The target is an RCK N-terminal domain-containing protein from Bacillaceae.

Target sequence: MGNVLIIGKGNLYTSVISSNSFRTRAFDVLSYKQYFKSLYNTENGNRRIDNQIEMEKELLVYNKVYIISDSINEGFELITFFSKLGTRKIIVATQCSRDYQLYKKLGAKLVYISKPGSSSYSWLTNHL

Starting antibody Fv, with heavy (H:) and light (L:) chains each numbered sequentially: VH: QVQLVQSGAEVKKPGASVKVSCKASGYISNTRSLNWVRQAPGQGLEWMGWIFPSVGYADYAQKVQGRVTMTADTSTSTAYMDLRSLRSDDTAVYYCARPRPDTPSAAFAVWGQGTTVTVSS VL: DIVMTQTPLSLSVTPGQPASISCKSSQSLLDSDGDDNLYWYLQKPGQPPQLLIYEASNRASGVPDRFSGSGSGTDFTLKISRVEAEDVGIYYCMQNLEDRATFGQGTKVEIK

Every structure and binding outcome here comes from computation, not from experiment.

## Mutant 1

What do H:Tyr57Trp in CDR-H2 and L:Asp99Ser in CDR-L3 do to the starting baseline?

Result: Predicted binding is far weaker, so the baseline stays. H:Tyr57 lies against target Ile72, Phe76 and Leu102, while L:Asp99 hydrogen-bonds to target Ser71 and Asn73. The mutant cannot be placed reliably, and either the larger ring or the lost carboxylate could be responsible.

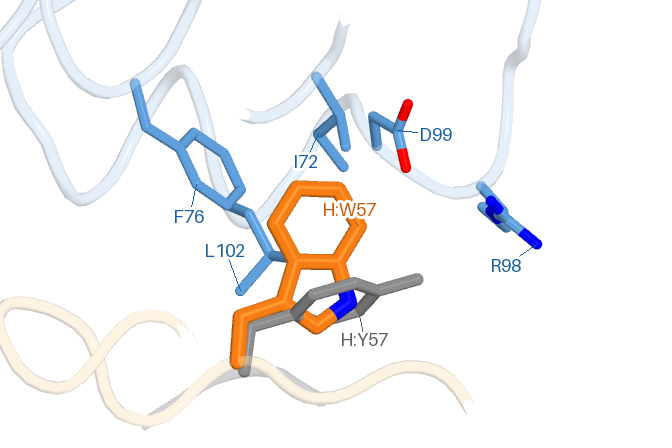
H:Tyr57Trp overlaid on the baseline pose, with the old side chain gray, the new one orange, and target residues including Ile72, Phe76 and Leu102 blue. Dashes in these pictures mark polar contacts in a single prediction; a bond that most other predictions lack is treated as absent in the text.

## Mutant 2

How does H:Ser33Arg in CDR-H1 fare?

Result: It underperforms badly in silico and is dropped. The serine only grazes target Asn73, yet arginine leaves no dependable binding geometry. A long, charged side chain may simply not fit here.

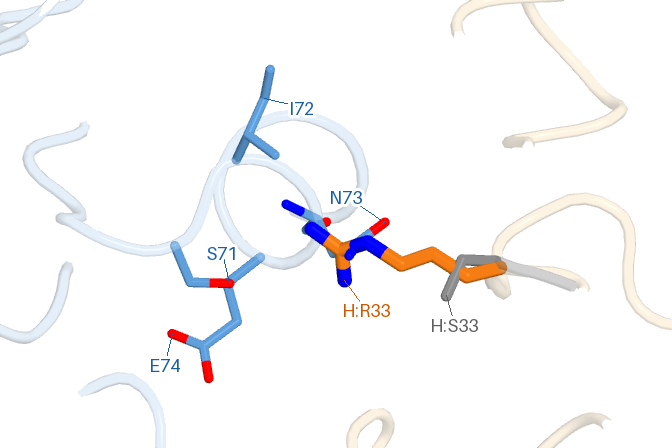
H:Ser33Arg overlaid on the baseline pose near target Ser71, Ile72, Asn73 and Glu74.

## Mutant 3

What follows from H:Pro101Asp in CDR-H3 with L:Ser32Thr in CDR-L1?

Result: Predicted binding is stronger, and both mutations enter the baseline. Where proline brushes target Phe36 and Tyr40, H:Asp101 hydrogen-bonds through its backbone to Tyr40. L:Thr32 keeps serine's hydrogen bond to the target Gly10 backbone, and H:Pro104 gains contact with target Tyr32. Replacing proline frees a backbone amide and may let the loop settle, though neither mutation is tested alone.

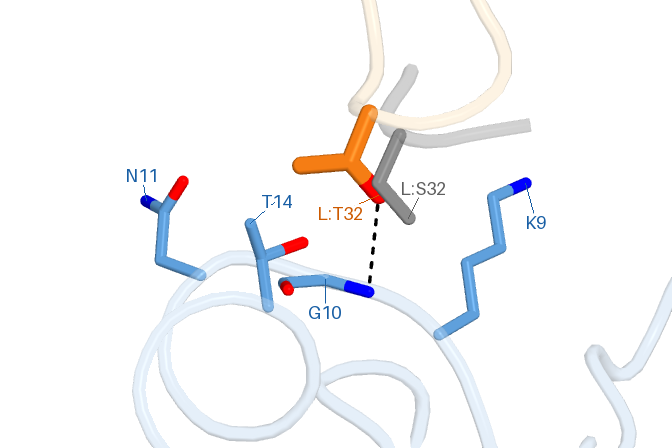
L:Ser32Thr beside target Lys9, Gly10, Asn11 and Thr14.

## Mutant 4

What about H:Phe52Leu in CDR-H2 and H:Asp102Tyr in CDR-H3?

Result: Predicted affinity is about the same, and neither is kept. H:Tyr102 retains target Tyr40 and reaches Arg47, while H:Leu52 retains target Phe76 but loses Asn73. L:Asp33 gains a hydrogen bond to the target Lys33 backbone, but H:Trp50, H:Tyr57 and H:Pro104 each lose some packing. The gains and losses may cancel.

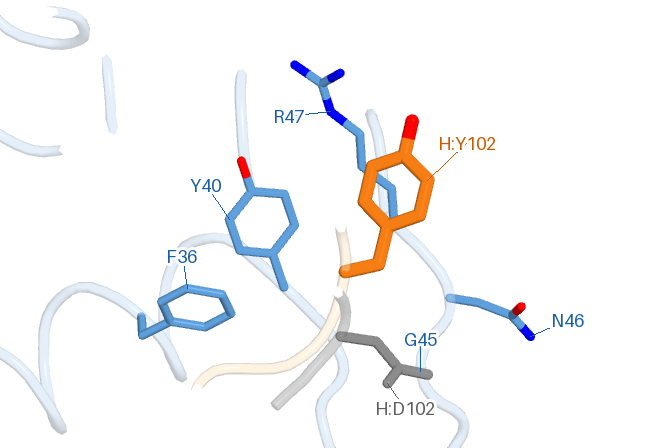
H:Asp102Tyr with target Phe36, Tyr40 and Arg47.

## Mutant 5

How do H:Thr31Ile and H:Ser33Thr, both in CDR-H1, compare with the baseline?

Result: The pair comes out behind in the prediction and is set aside. Both positions go from glancing to closer contact, H:Ile31 with target Glu77 and Thr80, and H:Thr33 with target Asn73. That added packing does not explain the decline, although H:Pro104 does lose target Tyr32.

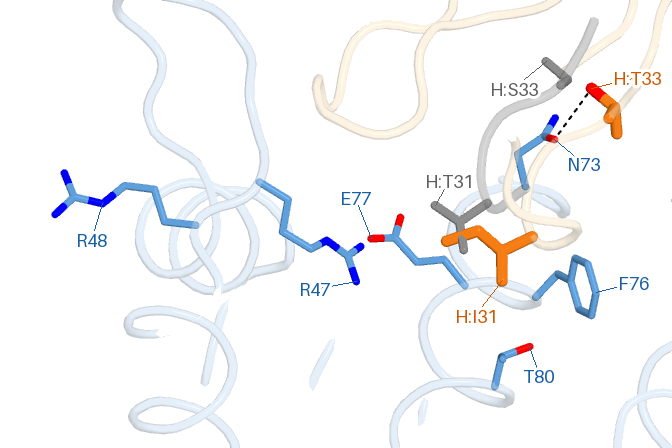
H:Thr31Ile and H:Ser33Thr near target Asn73, Phe76, Glu77 and Thr80.

## Mutant 6

What is the effect of H:Trp50Ser in CDR-H2?

Result: It is predicted to weaken binding, so tryptophan stays. The indole covers target Ile72, Asn73 and Phe76, whereas serine makes no lasting contact. Nearby binder residues pick up contacts with this patch, but H:Val55 and H:Tyr57 both lose target Phe76. The large ring probably helps organize the hydrophobic cluster.

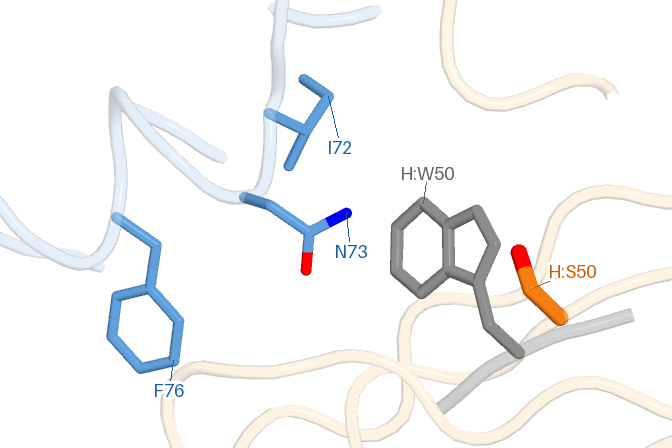
H:Trp50Ser facing target Ile72, Asn73 and Phe76.

## Mutant 7

What happens with H:Asp102Val in CDR-H3 and L:Asp99Thr in CDR-L3?

Result: Predicted affinity is much lower, and the baseline holds. H:Asp102 rests on target Tyr40, and L:Asp99 hydrogen-bonds to target Ser71, Asn73 and the Ile72 backbone. No trustworthy complex emerges for the mutant, perhaps because threonine cannot reproduce the carboxylate's network.

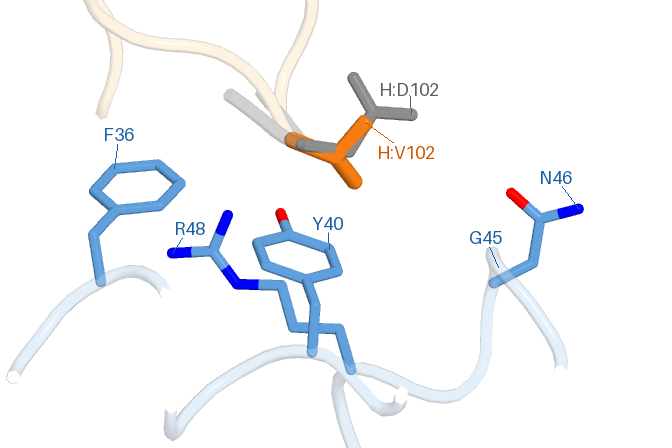
H:Asp102Val overlaid on the baseline pose near target Phe36, Tyr40 and Gly45.

## Mutant 8

What do H:Asp102Met and L:Asp99Met do at those same positions?

Result: They come out far behind in the prediction and are discarded. With no reliable placement, the methionines' contacts are unknown. Since H:102 accepts tyrosine in mutant 4, the likelier cause is replacing L:Asp99 with a nonpolar chain ill suited to target Ser71 and Asn73.

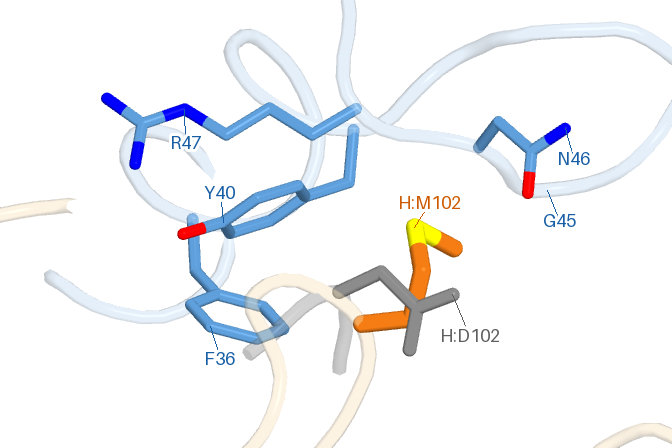
H:Asp102Met with target Phe36, Tyr40 and Arg47.

## Mutant 9

Where do H:Tyr57Asp in CDR-H2 and L:Asp33Asn in CDR-L1 lead?

Result: Predicted binding is far weaker, and neither is retained. H:Tyr57 sits on target Phe76 and Leu102, and L:Asp33 against target Lys9 and Lys33. The mutant's position is uncertain, but adding charge at a hydrophobic patch and removing it beside lysines could both be costly.

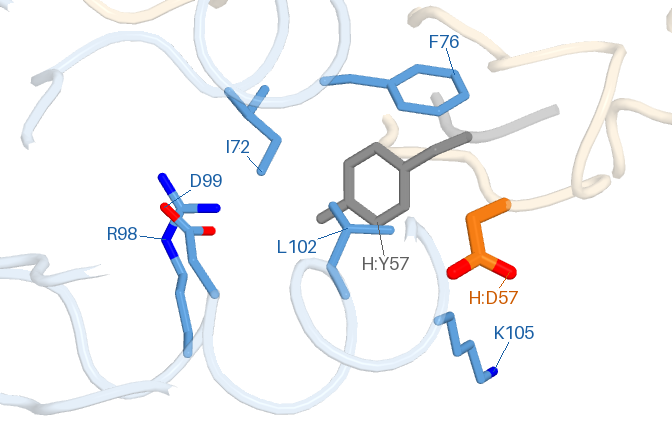
H:Tyr57Asp near target Ile72, Phe76 and Leu102.

## Mutant 10

How does H:Ser33Tyr in CDR-H1 combine with H:Trp50His in CDR-H2?

Result: The combination underperforms severely in silico, leaving the baseline unchanged. Both original residues meet target Asn73, the serine only lightly, and tryptophan also covers Ile72 and Phe76. The mutant finds no convincing fit, possibly through crowding at H:33, a smaller and more polar ring at H:50, or both.

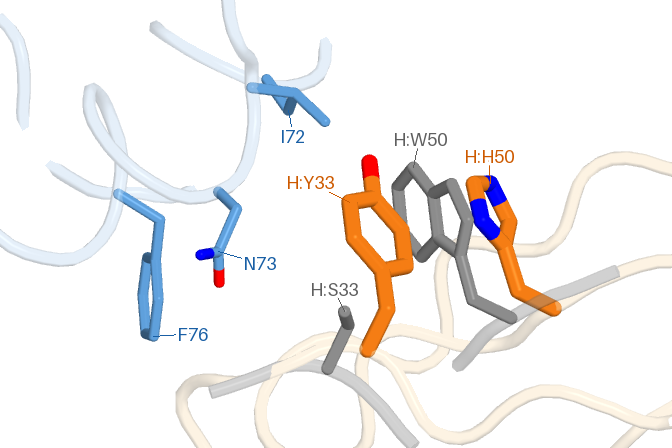
H:Ser33Tyr and H:Trp50His beside target Ile72, Asn73 and Phe76.

## Mutant 11

What comes of L:Asp33Glu in CDR-L1 with L:Glu98Ile in CDR-L3?

Result: Predicted affinity is much higher, and this becomes the baseline. L:Glu33 stays against target Lys9 and Lys33 and adds hydrogen bonds to target Ser31 and the Lys33 backbone. L:Ile98 touches target Asp70, where glutamate has no stable contact. Longer reach at L:33 and less negative charge near Asp70 may both contribute.

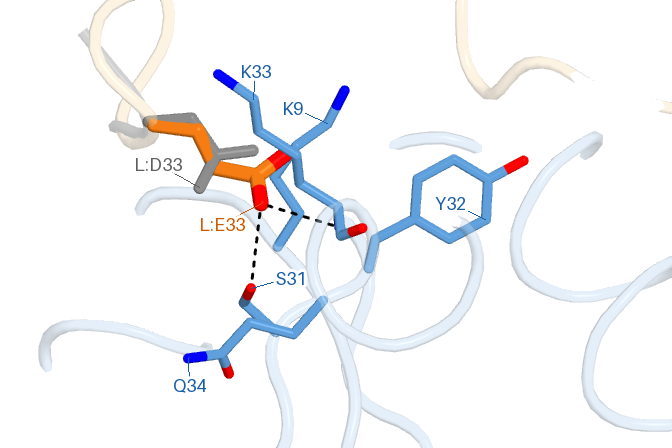
L:Asp33Glu with target Lys9, Ser31 and Lys33.

## Mutant 12

What does H:Thr31Asn do in CDR-H1?

Result: It is predicted to strengthen binding and is carried forward. Threonine only skims target Glu77, whereas asparagine hydrogen-bonds to its backbone and lies against both it and Thr80. H:Arg32 also gains a salt bridge to target Glu77, suggesting that the amide helps seat the loop on this helix.

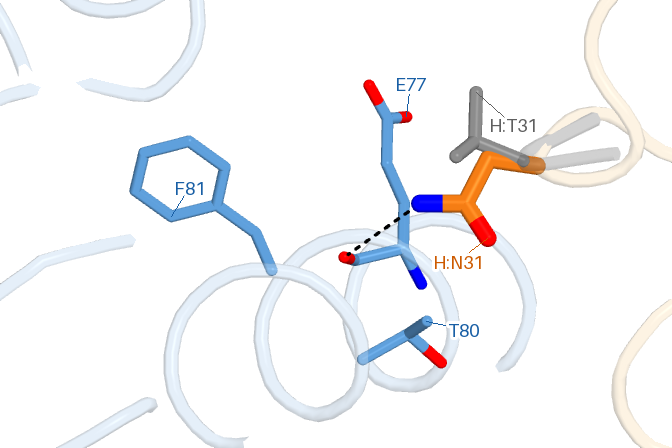
H:Thr31Asn beside target Glu77, Thr80 and Phe81.

## Mutant 13

How does the design respond to L:Ile98Lys in CDR-L3?

Result: Predicted binding is weaker, so isoleucine remains. Despite its complementary charge, lysine hardly contacts target Asp70, and L:Glu33 loses a salt bridge to target Lys9. Isoleucine's packing appears more useful here than a possible charge pair.

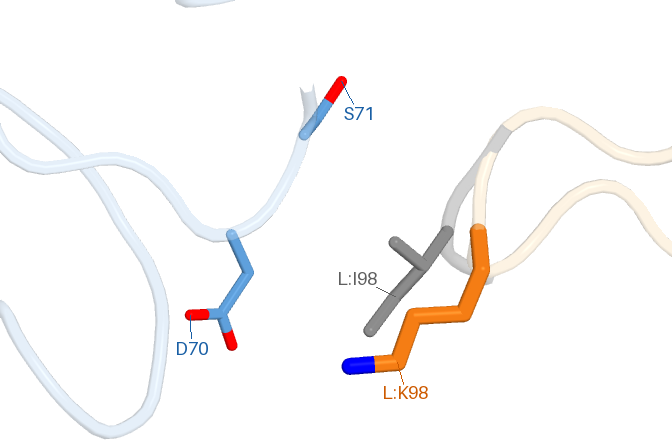
L:Ile98Lys near target Asp70 and Ser71.

## Mutant 14

What about H:Arg32His and H:Ser33His together in CDR-H1?

Result: They are predicted to weaken binding greatly and are not kept. In the baseline, H:Arg32 leans on target Phe36 and forms a salt bridge with Glu77, while H:Ser33 now hydrogen-bonds to target Asn73. The mutant has no well-defined binding mode. Histidine is probably too short and weakly charged for H:32, too bulky for H:33, or both.

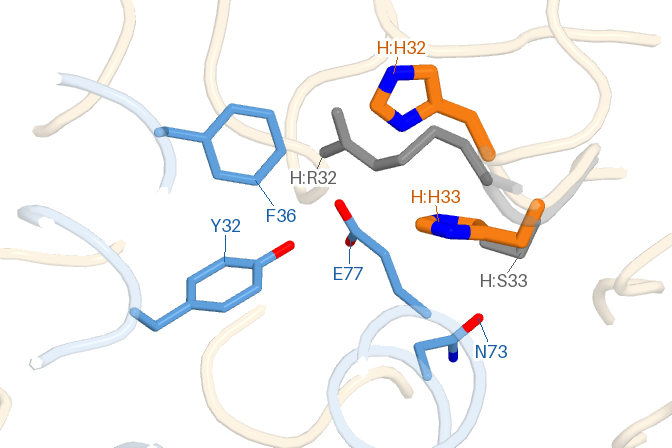
H:Arg32His and H:Ser33His overlaid on the baseline pose near target Tyr32, Phe36, Asn73 and Glu77.

## Mutant 15

How do H:Ala106Arg in CDR-H3 and L:Asn96Tyr in CDR-L3 fare?

Result: The mutant outperforms the baseline in silico and replaces it. Neither original residue contacts the target consistently. H:Arg106 now hydrogen-bonds to target Ser71 and forms a salt bridge with Glu74, while L:Tyr96 just brushes target Asn73. Nearby packing rearranges, with L:Ile98 shifting from target Asp70 to Ser71. The contacts point toward arginine, but its contribution is not isolated.

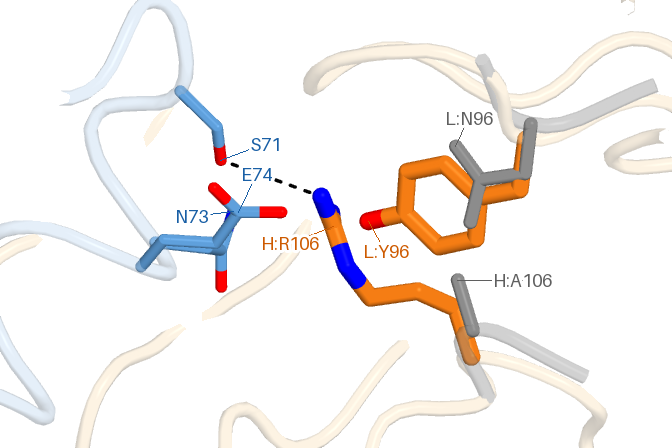
H:Ala106Arg and L:Asn96Tyr with target Ser71, Asn73 and Glu74.

## What does this target want from a binder?

Mutant 15 is the best design overall, with predicted binding far stronger than the start. It carries H:Thr31Asn, H:Pro101Asp, H:Ala106Arg, L:Ser32Thr, L:Asp33Glu, L:Asn96Tyr and L:Glu98Ile.

Final sequence: VH: QVQLVQSGAEVKKPGASVKVSCKASGYISNNRSLNWVRQAPGQGLEWMGWIFPSVGYADYAQKVQGRVTMTADTSTSTAYMDLRSLRSDDTAVYYCARPRDDTPSRAFAVWGQGTTVTVSS VL: DIVMTQTPLSLSVTPGQPASISCKSSQSLLDTEGDDNLYWYLQKPGQPPQLLIYEASNRASGVPDRFSGSGSGTDFTLKISRVEAEDVGIYYCMQYLIDRATFGQGTKVEIK

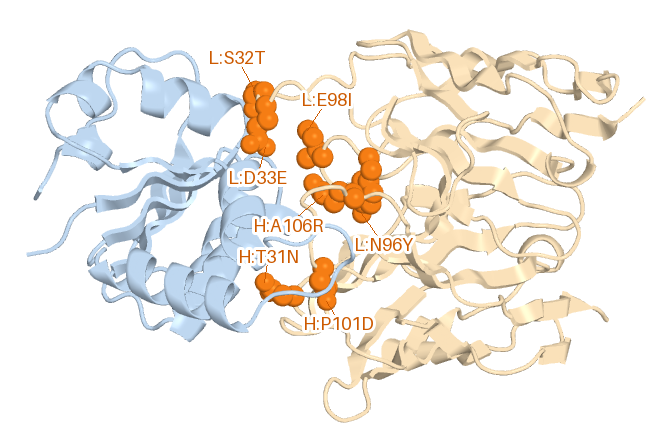
The final complex, with the target pale blue, the binder pale orange and side chains that differ from the start as orange spheres.

The predictions favor a largely aromatic cluster of H:Trp50, H:Phe52, H:Val55 and H:Tyr57 over target Ile72, Phe76, Leu102 and Leu106. Beside it, they favor hydrogen bonds from a carboxylate at L:99 to the target's Ser71–Asn73 stretch, from a small serine at H:33 to target Asn73, and from an amide at H:31 to the target Glu77 backbone.

Around this core, the favored design matches charges. Arginines at H:32 and H:106 meet target Glu77 and Glu74, and acids at L:31, L:33 and L:35 face target Lys9 and Lys33. At L:98, however, isoleucine is preferred to lysine.

The clearest things to avoid, by prediction, are serine at H:50 and arginine at H:33. Every other mutant that enlarges H:Ser33 or replaces L:Asp99, H:Tyr57 or H:Arg32 also falls behind, though that evidence comes from paired mutations.